Substitutions in an antibody Fv modelled against dephospho-CoA kinase

The starting design was an antibody Fv that sat across the strands, loops and C-terminal helix of dephospho-CoA kinase from a Planctomycetaceae bacterium. All structures and binding effects described here were computed, and none was measured. Residues are numbered sequentially along each chain.

Target sequence: MRITQCNAMLVIGIAGGIASGKTLVAECLQNLGVFLIDADRIGHEVLQQADVVNAIQTRWGKEILQSDGQLCRSEIAKRVFAPPPKGPVELAFLEKLTHSRIGEHLQQKIHELKNACDTPAVALDAAVMFKAGWSSCCTHILFVDTPEELRIERARQRGWTAADLAARESSQTSLTIKRQAADYVIDNSGPSKKTQAQVEQLWDKLKLLVN

Starting design: VH: DVQLQESGPSLVKPSQTLSLTCSVTGDSIKGEKWSWIRKFPGNRLEYMGFVFYRGTTYYNPSLKSRISITRDTSKNQYYLDLNSVTTEDTATYYCANTHLFYWGQGTLVTVSA VL: DIVLTQSPATLSVTPGNSVSLSCRASQSIFIKLHWYQQKSHESPRLLIKYGSALASGIPSRFSGSGSGTDFTLSINSVETEDFGMYFCQQYSNNLYTFGGGTKLEIK

Modelled complex:
Amino acid sequence: MRITQCNAMLVIGIAGGIASGKTLVAECLQNLGVFLIDADRIGHEVLQQADVVNAIQTRWGKEILQSDGQLCRSEIAKRVFAPPPKGPVELAFLEKLTHSRIGEHLQQKIHELKNACDTPAVALDAAVMFKAGWSSCCTHILFVDTPEELRIERARQRGWTAADLAARESSQTSLTIKRQAADYVIDNSGPSKKTQAQVEQLWDKLKLLVN
Amino acid sequence: DVQLQESGPSLVKPSQTLSLTCSVTGDSIKGEKWSWIRKFPGNRLEYMGFVFYRGTTYYNPSLKSRISITRDTSKNQYYLDLNSVTTEDTATYYCANTHLFYWGQGTLVTVSA
Amino acid sequence: DIVLTQSPATLSVTPGNSVSLSCRASQSIFIKLHWYQQKSHESPRLLIKYGSALASGIPSRFSGSGSGTDFTLSINSVETEDFGMYFCQQYSNNLYTFGGGTKLEIK
């Protein structure tokens, strides 16, 4: 039963620090009917494009390939996360090669979902969303706020050190910039139940924007 | 429903500080951006800035040496202070929520000796 | 700053006729543009969200189109209650900006 025309579709960017609980917020939105765009899968699809594979093989050699001719993600990681100065240089190469292609794929997916009129909203969670400029296609940005101390503890429970967390965050847009770009905040310093209640309350408000 | 209402003086003398309050009902101000906008005689609209989470702010660069926007979450209110006003600051002042979906009724402030 | 240029500045129309109002952005803003109506001594009334979505309680004779830099507000069969100021507003960055407005007046 459809009683509302497809008048608008929201594009919700989910922002926050590593281990801030963005996954919990994304899953809660999904349970409320928001379509999650799988940014990791889109990135994987771009890395399967022949011209991308060729460019990467030309730069890094055949060792970057698996026996089936596809790129080996662990070998890519070794190069782009190598110590400075080499790691950052190789990361910049990969980003220059891939960001515009992923952006085009995201815009196409958003266009397809809007035209299908099957969901009032989509959510985007991509680590490089701000660095790559994809936040510009978000109608709203939601910041998941978790104190640094708690994010370090959560990362430690997953086997990361505080230094690992800091190193990964240094390759991303700063939390200050992400927070300044946000339109709404979810406080994830407490139990999951309180975080979920905030997402539900926010979704009730956002639904009014599409109806 | 969210409702916003501006309050404050309708007349301010040049060189004084214009101070306005926006009272918000129907929603908490804690997690959104809360904006001030003004409309000059002649129907030009100017975005002044917002206050946001933890009291962080953004100000229109044209005003940033004179403007202060603050909030009090316990009263569910936010405030505009505009220092050193001149007659060019005569306008109708509005408060509004994130992305300006809901506006207050507006309050005319005249700056005159 | 993102400049929004509205045209025409004034549009005279006989009730029953249709009109289109233009808003052009100085850079791409995706669909982050709203249209408002403002009558004398009233607060702005939201008409169109996200370039094209009709706001709640707004008559279907209003419609919006566009994305990126070029946006259009259309009023099919103008009614006497539609006369007043119309402006567009963008929220693509923290410095929200407004168009200069279009005055819709009776011919």

The heavy chain covered target residues Ala182 to Val185, where a loop runs into a strand. Heavy-chain Phe52 lay along this stretch, and Gly31 formed a backbone-to-backbone hydrogen bond with target Val185. Salt bridges joined heavy-chain Asp27 and Glu32 to target Lys205, heavy-chain Lys33 to target Asp183, and heavy-chain Arg54 to target Asp145. The light chain met the target around Ser136 to His140, Asn7 to Leu10, and Leu209. Each mutant was built on and compared with the baseline, the best design up to that point.

Heavy-chain Phe101→Leu + light-chain Tyr91→Arg was far inferior to the starting design by the score. In CDR-H3, Phe101 had rested against target Leu209, while Tyr91 in CDR-L3 had hydrogen-bonded to the backbone of target Thr139. The mutant could not be placed reliably on the target, so its new contacts were unknown and neither aromatic loss could be singled out.

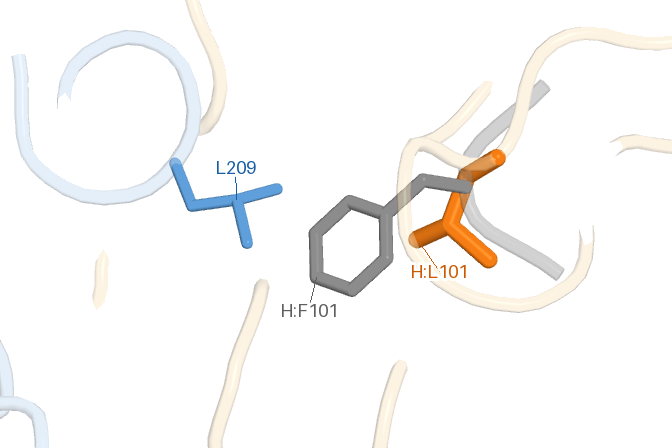
Heavy-chain Phe101→Leu beside target Leu209, with the old side chain in gray, the new one in orange and the target in blue. Only one of the repeated predictions is pictured each time, with dashes for its possible hydrogen bonds; the discussion ignores those that don't recur across predictions.

Heavy-chain Phe101→Asn + light-chain Phe30→Met also scored far below the baseline. The two rings had covered target Leu209 and Cys137, respectively, and no dependable binding mode was found without them. A small polar asparagine would be a poor partner for leucine, although the methionine in CDR-L1 may have contributed as well.

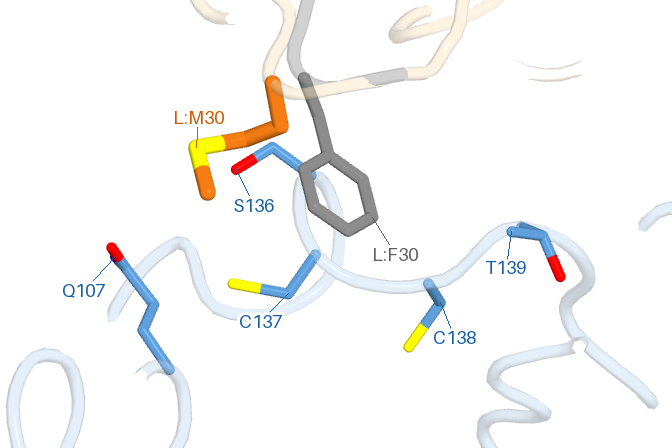
Light-chain Phe30→Met near target Ser136, Cys137, Cys138 and Thr139.

Heavy-chain His99→Gln + Tyr102→Leu, both in CDR-H3, was superior by the score and became the baseline. Gln99 kept the histidine's hydrogen bond and packing with target Asp183 but no longer touched target His140. Position 102 had no lasting target contact as either residue. Nearby, heavy-chain Leu100 gained packing against target Tyr184 and Lys205, while heavy-chain Thr98 left Tyr184. Light-chain Lys32 traded its bond to target Ser136 for packing on Thr139, and light-chain Tyr50 left target Leu209. The benefit may have come from CDR-H3 settling differently, but neither substitution was isolated.

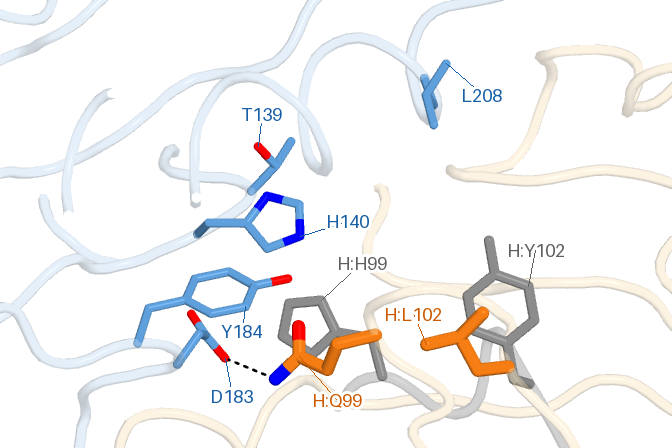
Heavy-chain His99→Gln + Tyr102→Leu with target His140, Asp183 and Tyr184.

Heavy-chain Leu100→Arg + light-chain Lys32→Tyr proved far inferior, and its position on the target was uncertain. Leu100 had lain against target Tyr184 and Lys205, where arginine would bring one positive charge toward another. Lys32 had touched target Thr139 and donated a hydrogen bond to the backbone of Cys138, which a rigid tyrosine might not reproduce. Either change could have been responsible.

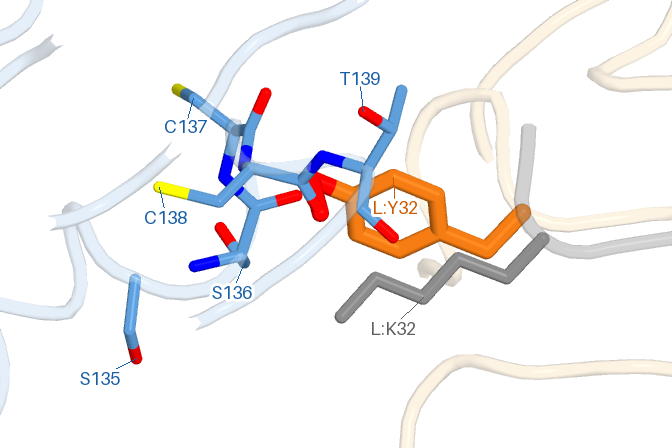
Light-chain Lys32→Tyr beside the target segment from Ser135 to Thr139.

The score placed heavy-chain Asp27→Phe + Arg54→Leu below the baseline. Phe27 in CDR-H1 still touched target Lys205 but could not form the aspartate's salt bridge. Leu54 in CDR-H2 fell out of contact, giving up the arginine's salt bridge to target Asp145. Heavy-chain Glu32 also lost its bridge to Lys205, and heavy-chain Gln99 and Leu100 lost some packing. These losses apparently outweighed any relief from removing Arg54 from the vicinity of the like-charged target Arg179.

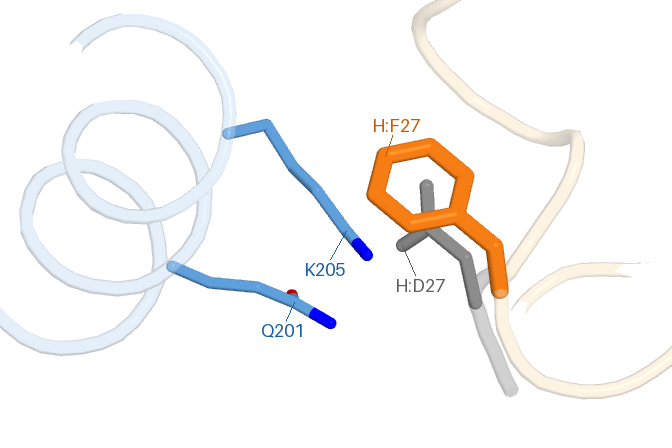
Heavy-chain Asp27→Phe near target Gln201 and Lys205.

Heavy-chain Gln99→His + light-chain Tyr91→Phe was inferior by the score. The restored histidine again touched target His140 as well as Asp183, and heavy-chain Thr98 returned to target Tyr184, while Leu100 lost both Tyr184 and Lys205. This reversal suggested that position 99 governed how CDR-H3 sat. However, Phe91 lacked the hydroxyl that had bonded to the target Thr139 backbone and made no persistent contact, so the cost could not be assigned to histidine alone.

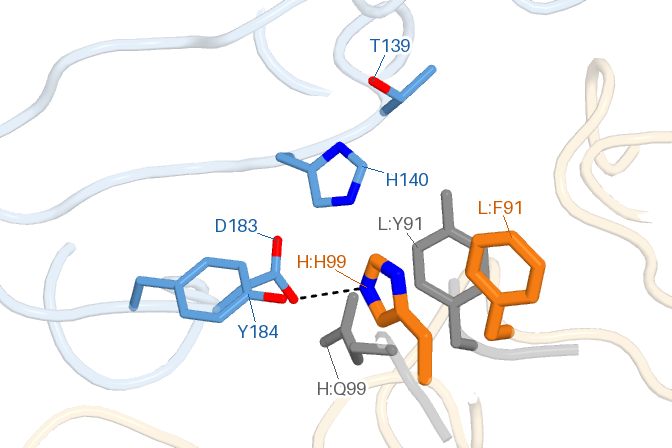
Heavy-chain Gln99→His + light-chain Tyr91→Phe with target Thr139, His140, Asp183 and Tyr184.

Light-chain Leu54→Thr left the score essentially unchanged, and the baseline was kept. The backbone of this CDR-L2 residue had hydrogen-bonded to target Asn7, whereas threonine made no stable contact. Heavy-chain Leu100 also slipped off target Tyr184. Neither contact therefore appeared essential to predicted binding.

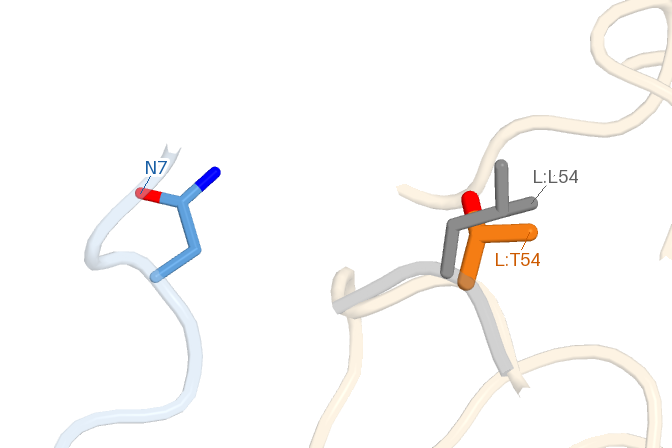
Light-chain Leu54→Thr beside target Asn7.

Heavy-chain Tyr53→Lys + light-chain Asn94→Ser was far inferior and gave no trustworthy model of the complex. Tyr53 in CDR-H2 had packed against target Asp145 and Val185 and hydrogen-bonded to Asp145. Asn94 in CDR-L3 had bonded to the backbone of target Gln180. Lysine offers no flat ring for packing and serine has a shorter reach, but their effects could not be separated.

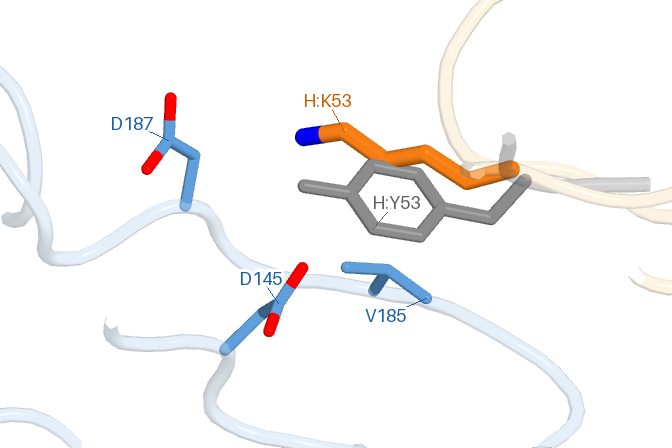
Heavy-chain Tyr53→Lys among target Asp145, Val185 and Asp187.

Heavy-chain Tyr53→Phe scored about level with the baseline and was not carried forward. The ring lost its contacts with target Asp145, including the hydrogen bond, but stayed on Val185 and also met Arg179. Heavy-chain Asp27 lost its packing against target Lys205. The tyrosine hydroxyl thus seemed dispensable when the ring remained.

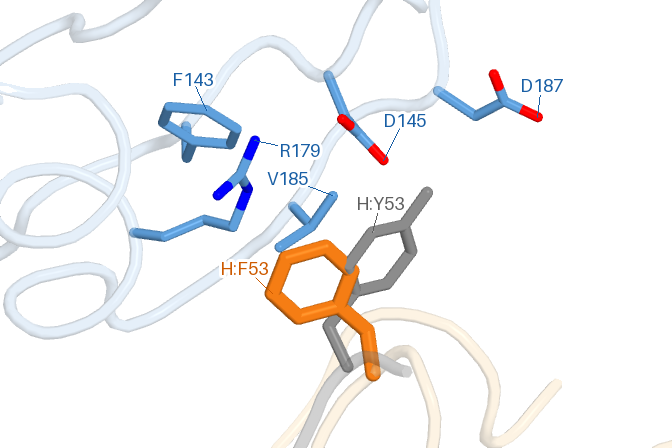
Heavy-chain Tyr53→Phe with target Phe143, Asp145, Arg179, Val185 and Asp187.

By the score, heavy-chain Tyr53→Arg was inferior. Despite its positive charge, arginine formed no salt bridge with target Asp145 and touched only Val185. Heavy-chain Gly31 lost its backbone bond to Val185, and heavy-chain Asp27 and Leu100 lost packing, although light-chain Tyr50 gained contact with target Thr139. Together with the lysine and phenylalanine mutants, this suggested that position 53 needed an aromatic ring more than a charge complementary to the nearby aspartate.

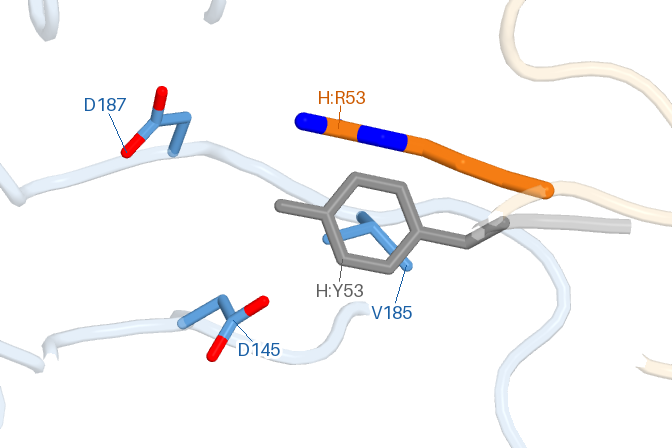
Heavy-chain Tyr53→Arg near target Asp145, Val185 and Asp187.

Light-chain Tyr50→His + Asn94→Ser fell far below the baseline by the score, with no well-defined placement on the target. Tyr50 in CDR-L2 had covered the target strand residues Leu10 and His140, which a smaller, more polar ring might do less well. Both mutants carrying Ser94 had now fared very poorly, so loss of the asparagine's bond to target Gln180 was also a plausible cause.

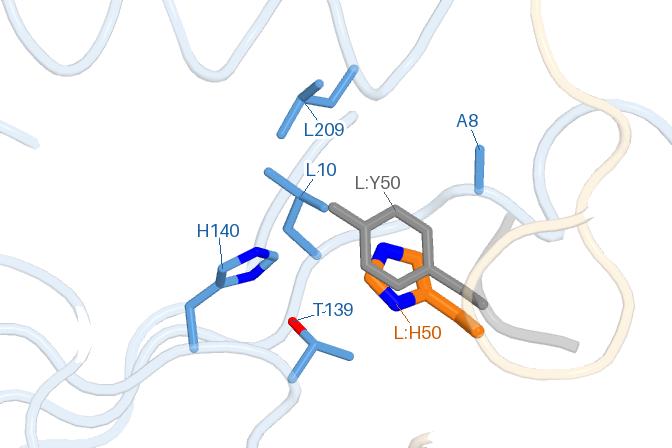
Light-chain Tyr50→His with target Ala8, Leu10, Thr139, His140 and Leu209.

Light-chain Lys49→Phe alone was far inferior by the score. This framework lysine had hydrogen-bonded to the backbone of target Leu209, near the end of the C-terminal helix. Helix ends expose carbonyl oxygens that suit a positively charged donor, and the phenylalanine side chain supplies neither charge nor donor. That mismatch, or the ring's bulk, may explain why the complex could no longer be modelled with confidence.

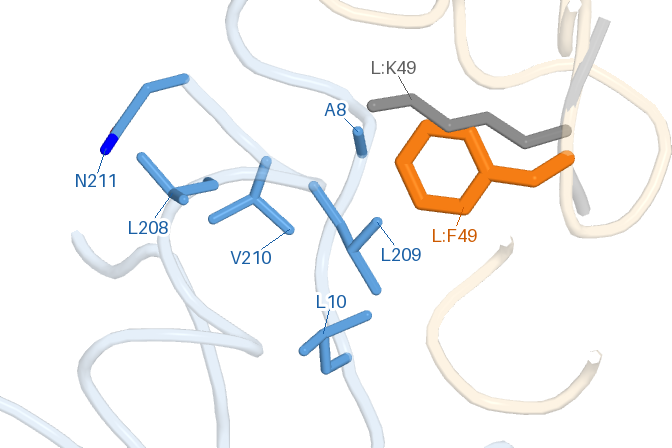
Light-chain Lys49→Phe near target Ala8, Leu10 and Leu208 to Asn211.

Heavy-chain Gln99→Glu + light-chain Tyr91→Phe was far inferior as well, and no reliable complex emerged. Gln99 had hydrogen-bonded to target Asp183, and light-chain Tyr91 to the target Thr139 backbone. The earlier mutant pairing Phe91 with His99 had remained docked and lost less, which pointed to glutamate as the added burden. Its negative charge would be expected to repel Asp183, to which glutamine or histidine could donate a hydrogen bond.

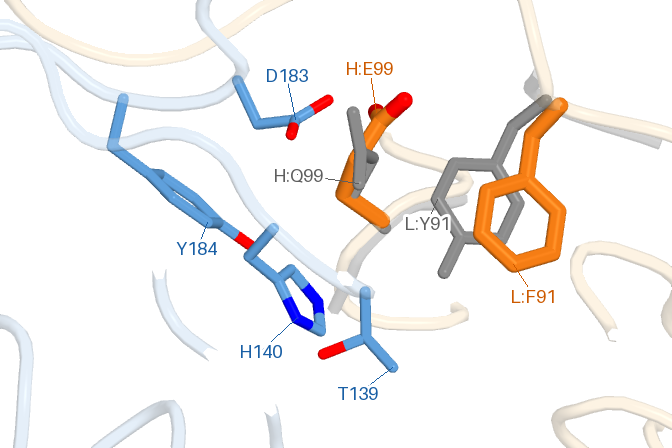
Heavy-chain Gln99→Glu + light-chain Tyr91→Phe beside target Thr139, His140, Asp183 and Tyr184.

Heavy-chain Gly31→Tyr was superior by the score and became the baseline, joining Gln99 and Leu102. This CDR-H1 position kept its backbone bond to target Val185, while the new ring packed against Val185 and Asp187 and its hydroxyl bonded to Asp187. Light-chain Tyr50 also gained packing on target Thr139. The tyrosine apparently covered strand surface that glycine had left bare, without disturbing the backbone pairing.

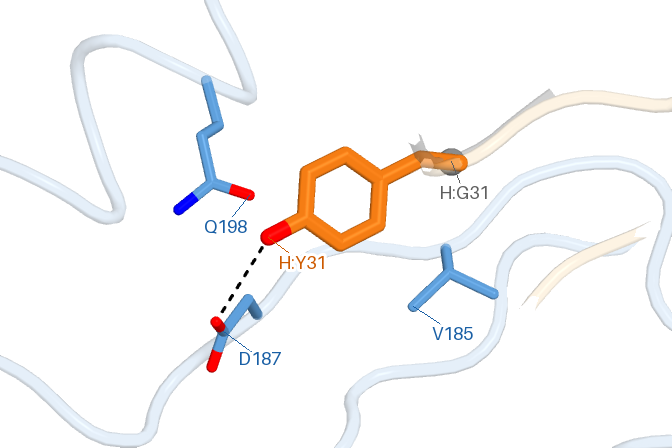
Heavy-chain Gly31→Tyr with target Val185, Asp187 and Gln198.

Heavy-chain Tyr31→Phe was comparable to the baseline by the score, and tyrosine was retained. Phenylalanine preserved the backbone bond and the packing on target Val185 and Asp187, losing only the hydrogen bond to Asp187. The advantage over glycine therefore seemed to come mainly from the ring.

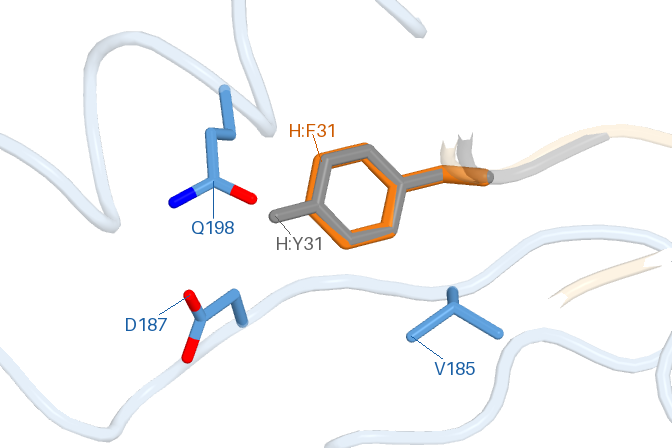
Heavy-chain Tyr31→Phe beside target Val185, Asp187 and Gln198.

Light-chain Tyr91→Trp + Asn94→Leu gave an inferior score. The new side chains packed against target Thr139 and Gln180, respectively, where the old ones had hydrogen-bonded to the backbone. Heavy-chain Lys33 gained a bond to the Gln180 backbone but lost its salt bridge with target Asp183, and light-chain Ala53 left target Asn7. Nonpolar contact appeared to be a poor exchange for the polar bonds of CDR-L3, though the share of each substitution was unknown.

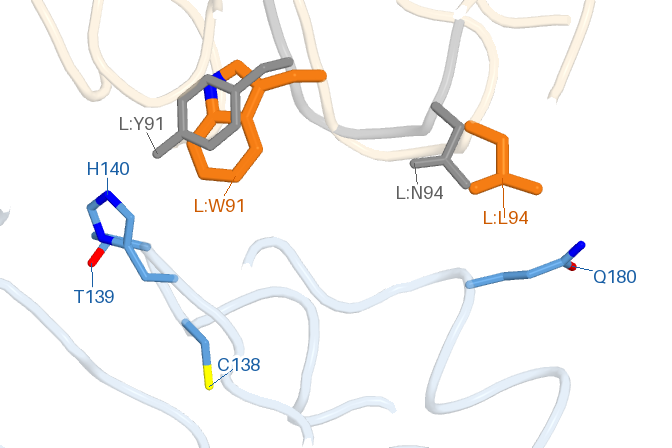
Light-chain Tyr91→Trp + Asn94→Leu with target Cys138, Thr139, His140 and Gln180.

Heavy-chain Tyr31→Asp + Phe52→Ile was far inferior by the score. Asp31 kept only the backbone bond to target Val185, giving up the ring's packing and bringing a negative charge near target Asp187. Ile52 in CDR-H2 still reached target Ala182 and Val185 but not Asp183 or Tyr184. The bonds from heavy-chain Tyr53 to target Asp145 and from light-chain Asn94 to target Gln180 disappeared, while light-chain Lys32 gained one to the target Ser135 backbone. The combined loss of aromatic cover probably accounted for much of the decline.

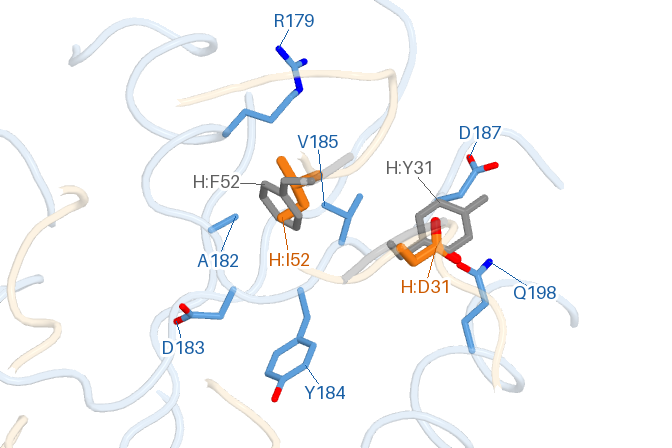
Heavy-chain Tyr31→Asp + Phe52→Ile along target Ala182 to Val185 and Asp187.

The best design overall carried heavy-chain Gly31→Tyr + His99→Gln + Tyr102→Leu, with the light chain unchanged. It was far superior to the starting design by the score, and its interface was predicted with moderate confidence.

Final design: VH: DVQLQESGPSLVKPSQTLSLTCSVTGDSIKYEKWSWIRKFPGNRLEYMGFVFYRGTTYYNPSLKSRISITRDTSKNQYYLDLNSVTTEDTATYYCANTQLFLWGQGTLVTVSA VL: DIVLTQSPATLSVTPGNSVSLSCRASQSIFIKLHWYQQKSHESPRLLIKYGSALASGIPSRFSGSGSGTDFTLSINSVETEDFGMYFCQQYSNNLYTFGGGTKLEIK

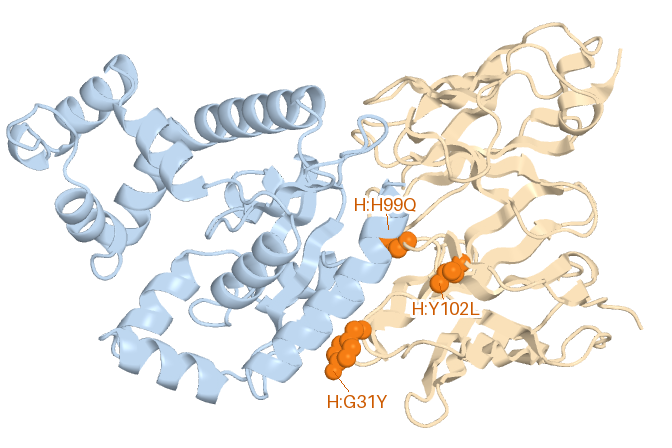
The whole final complex, with the target in pale blue, the binder in pale orange and the side chains that differ from the start as orange spheres.

Overall, the predictions favored aromatic cover over target Ala182 to Asp187, supplied by heavy-chain positions 31, 52 and 53, along with the backbone bond from position 31 to target Val185. Tyrosine and phenylalanine served about equally at 31 and 53. In CDR-H3 they favored a neutral hydrogen-bond donor facing target Asp183, with the Gln99 and Leu102 pair preferred, and nonpolar Leu100 and Phe101 against target Tyr184, Lys205 and Leu209. They also favored keeping the heavy-chain salt bridges to target Lys205, Asp183 and Asp145.

On the light chain, the predictions favored side chains able to bond to the target backbone, most clearly Lys49. The evidence for light-chain Lys32, Tyr91 and Asn94, and for the rings of Phe30 and Tyr50, came only from paired substitutions, as it did for heavy-chain Asp27, Phe52, Arg54, Leu100 and Phe101. The changes to avoid, by these predictions, were acidic residues at heavy-chain 31 or 99 next to target aspartates, basic residues at heavy-chain 53 or 100, and hydrophobic replacements for side chains that formed salt bridges or reached the target backbone.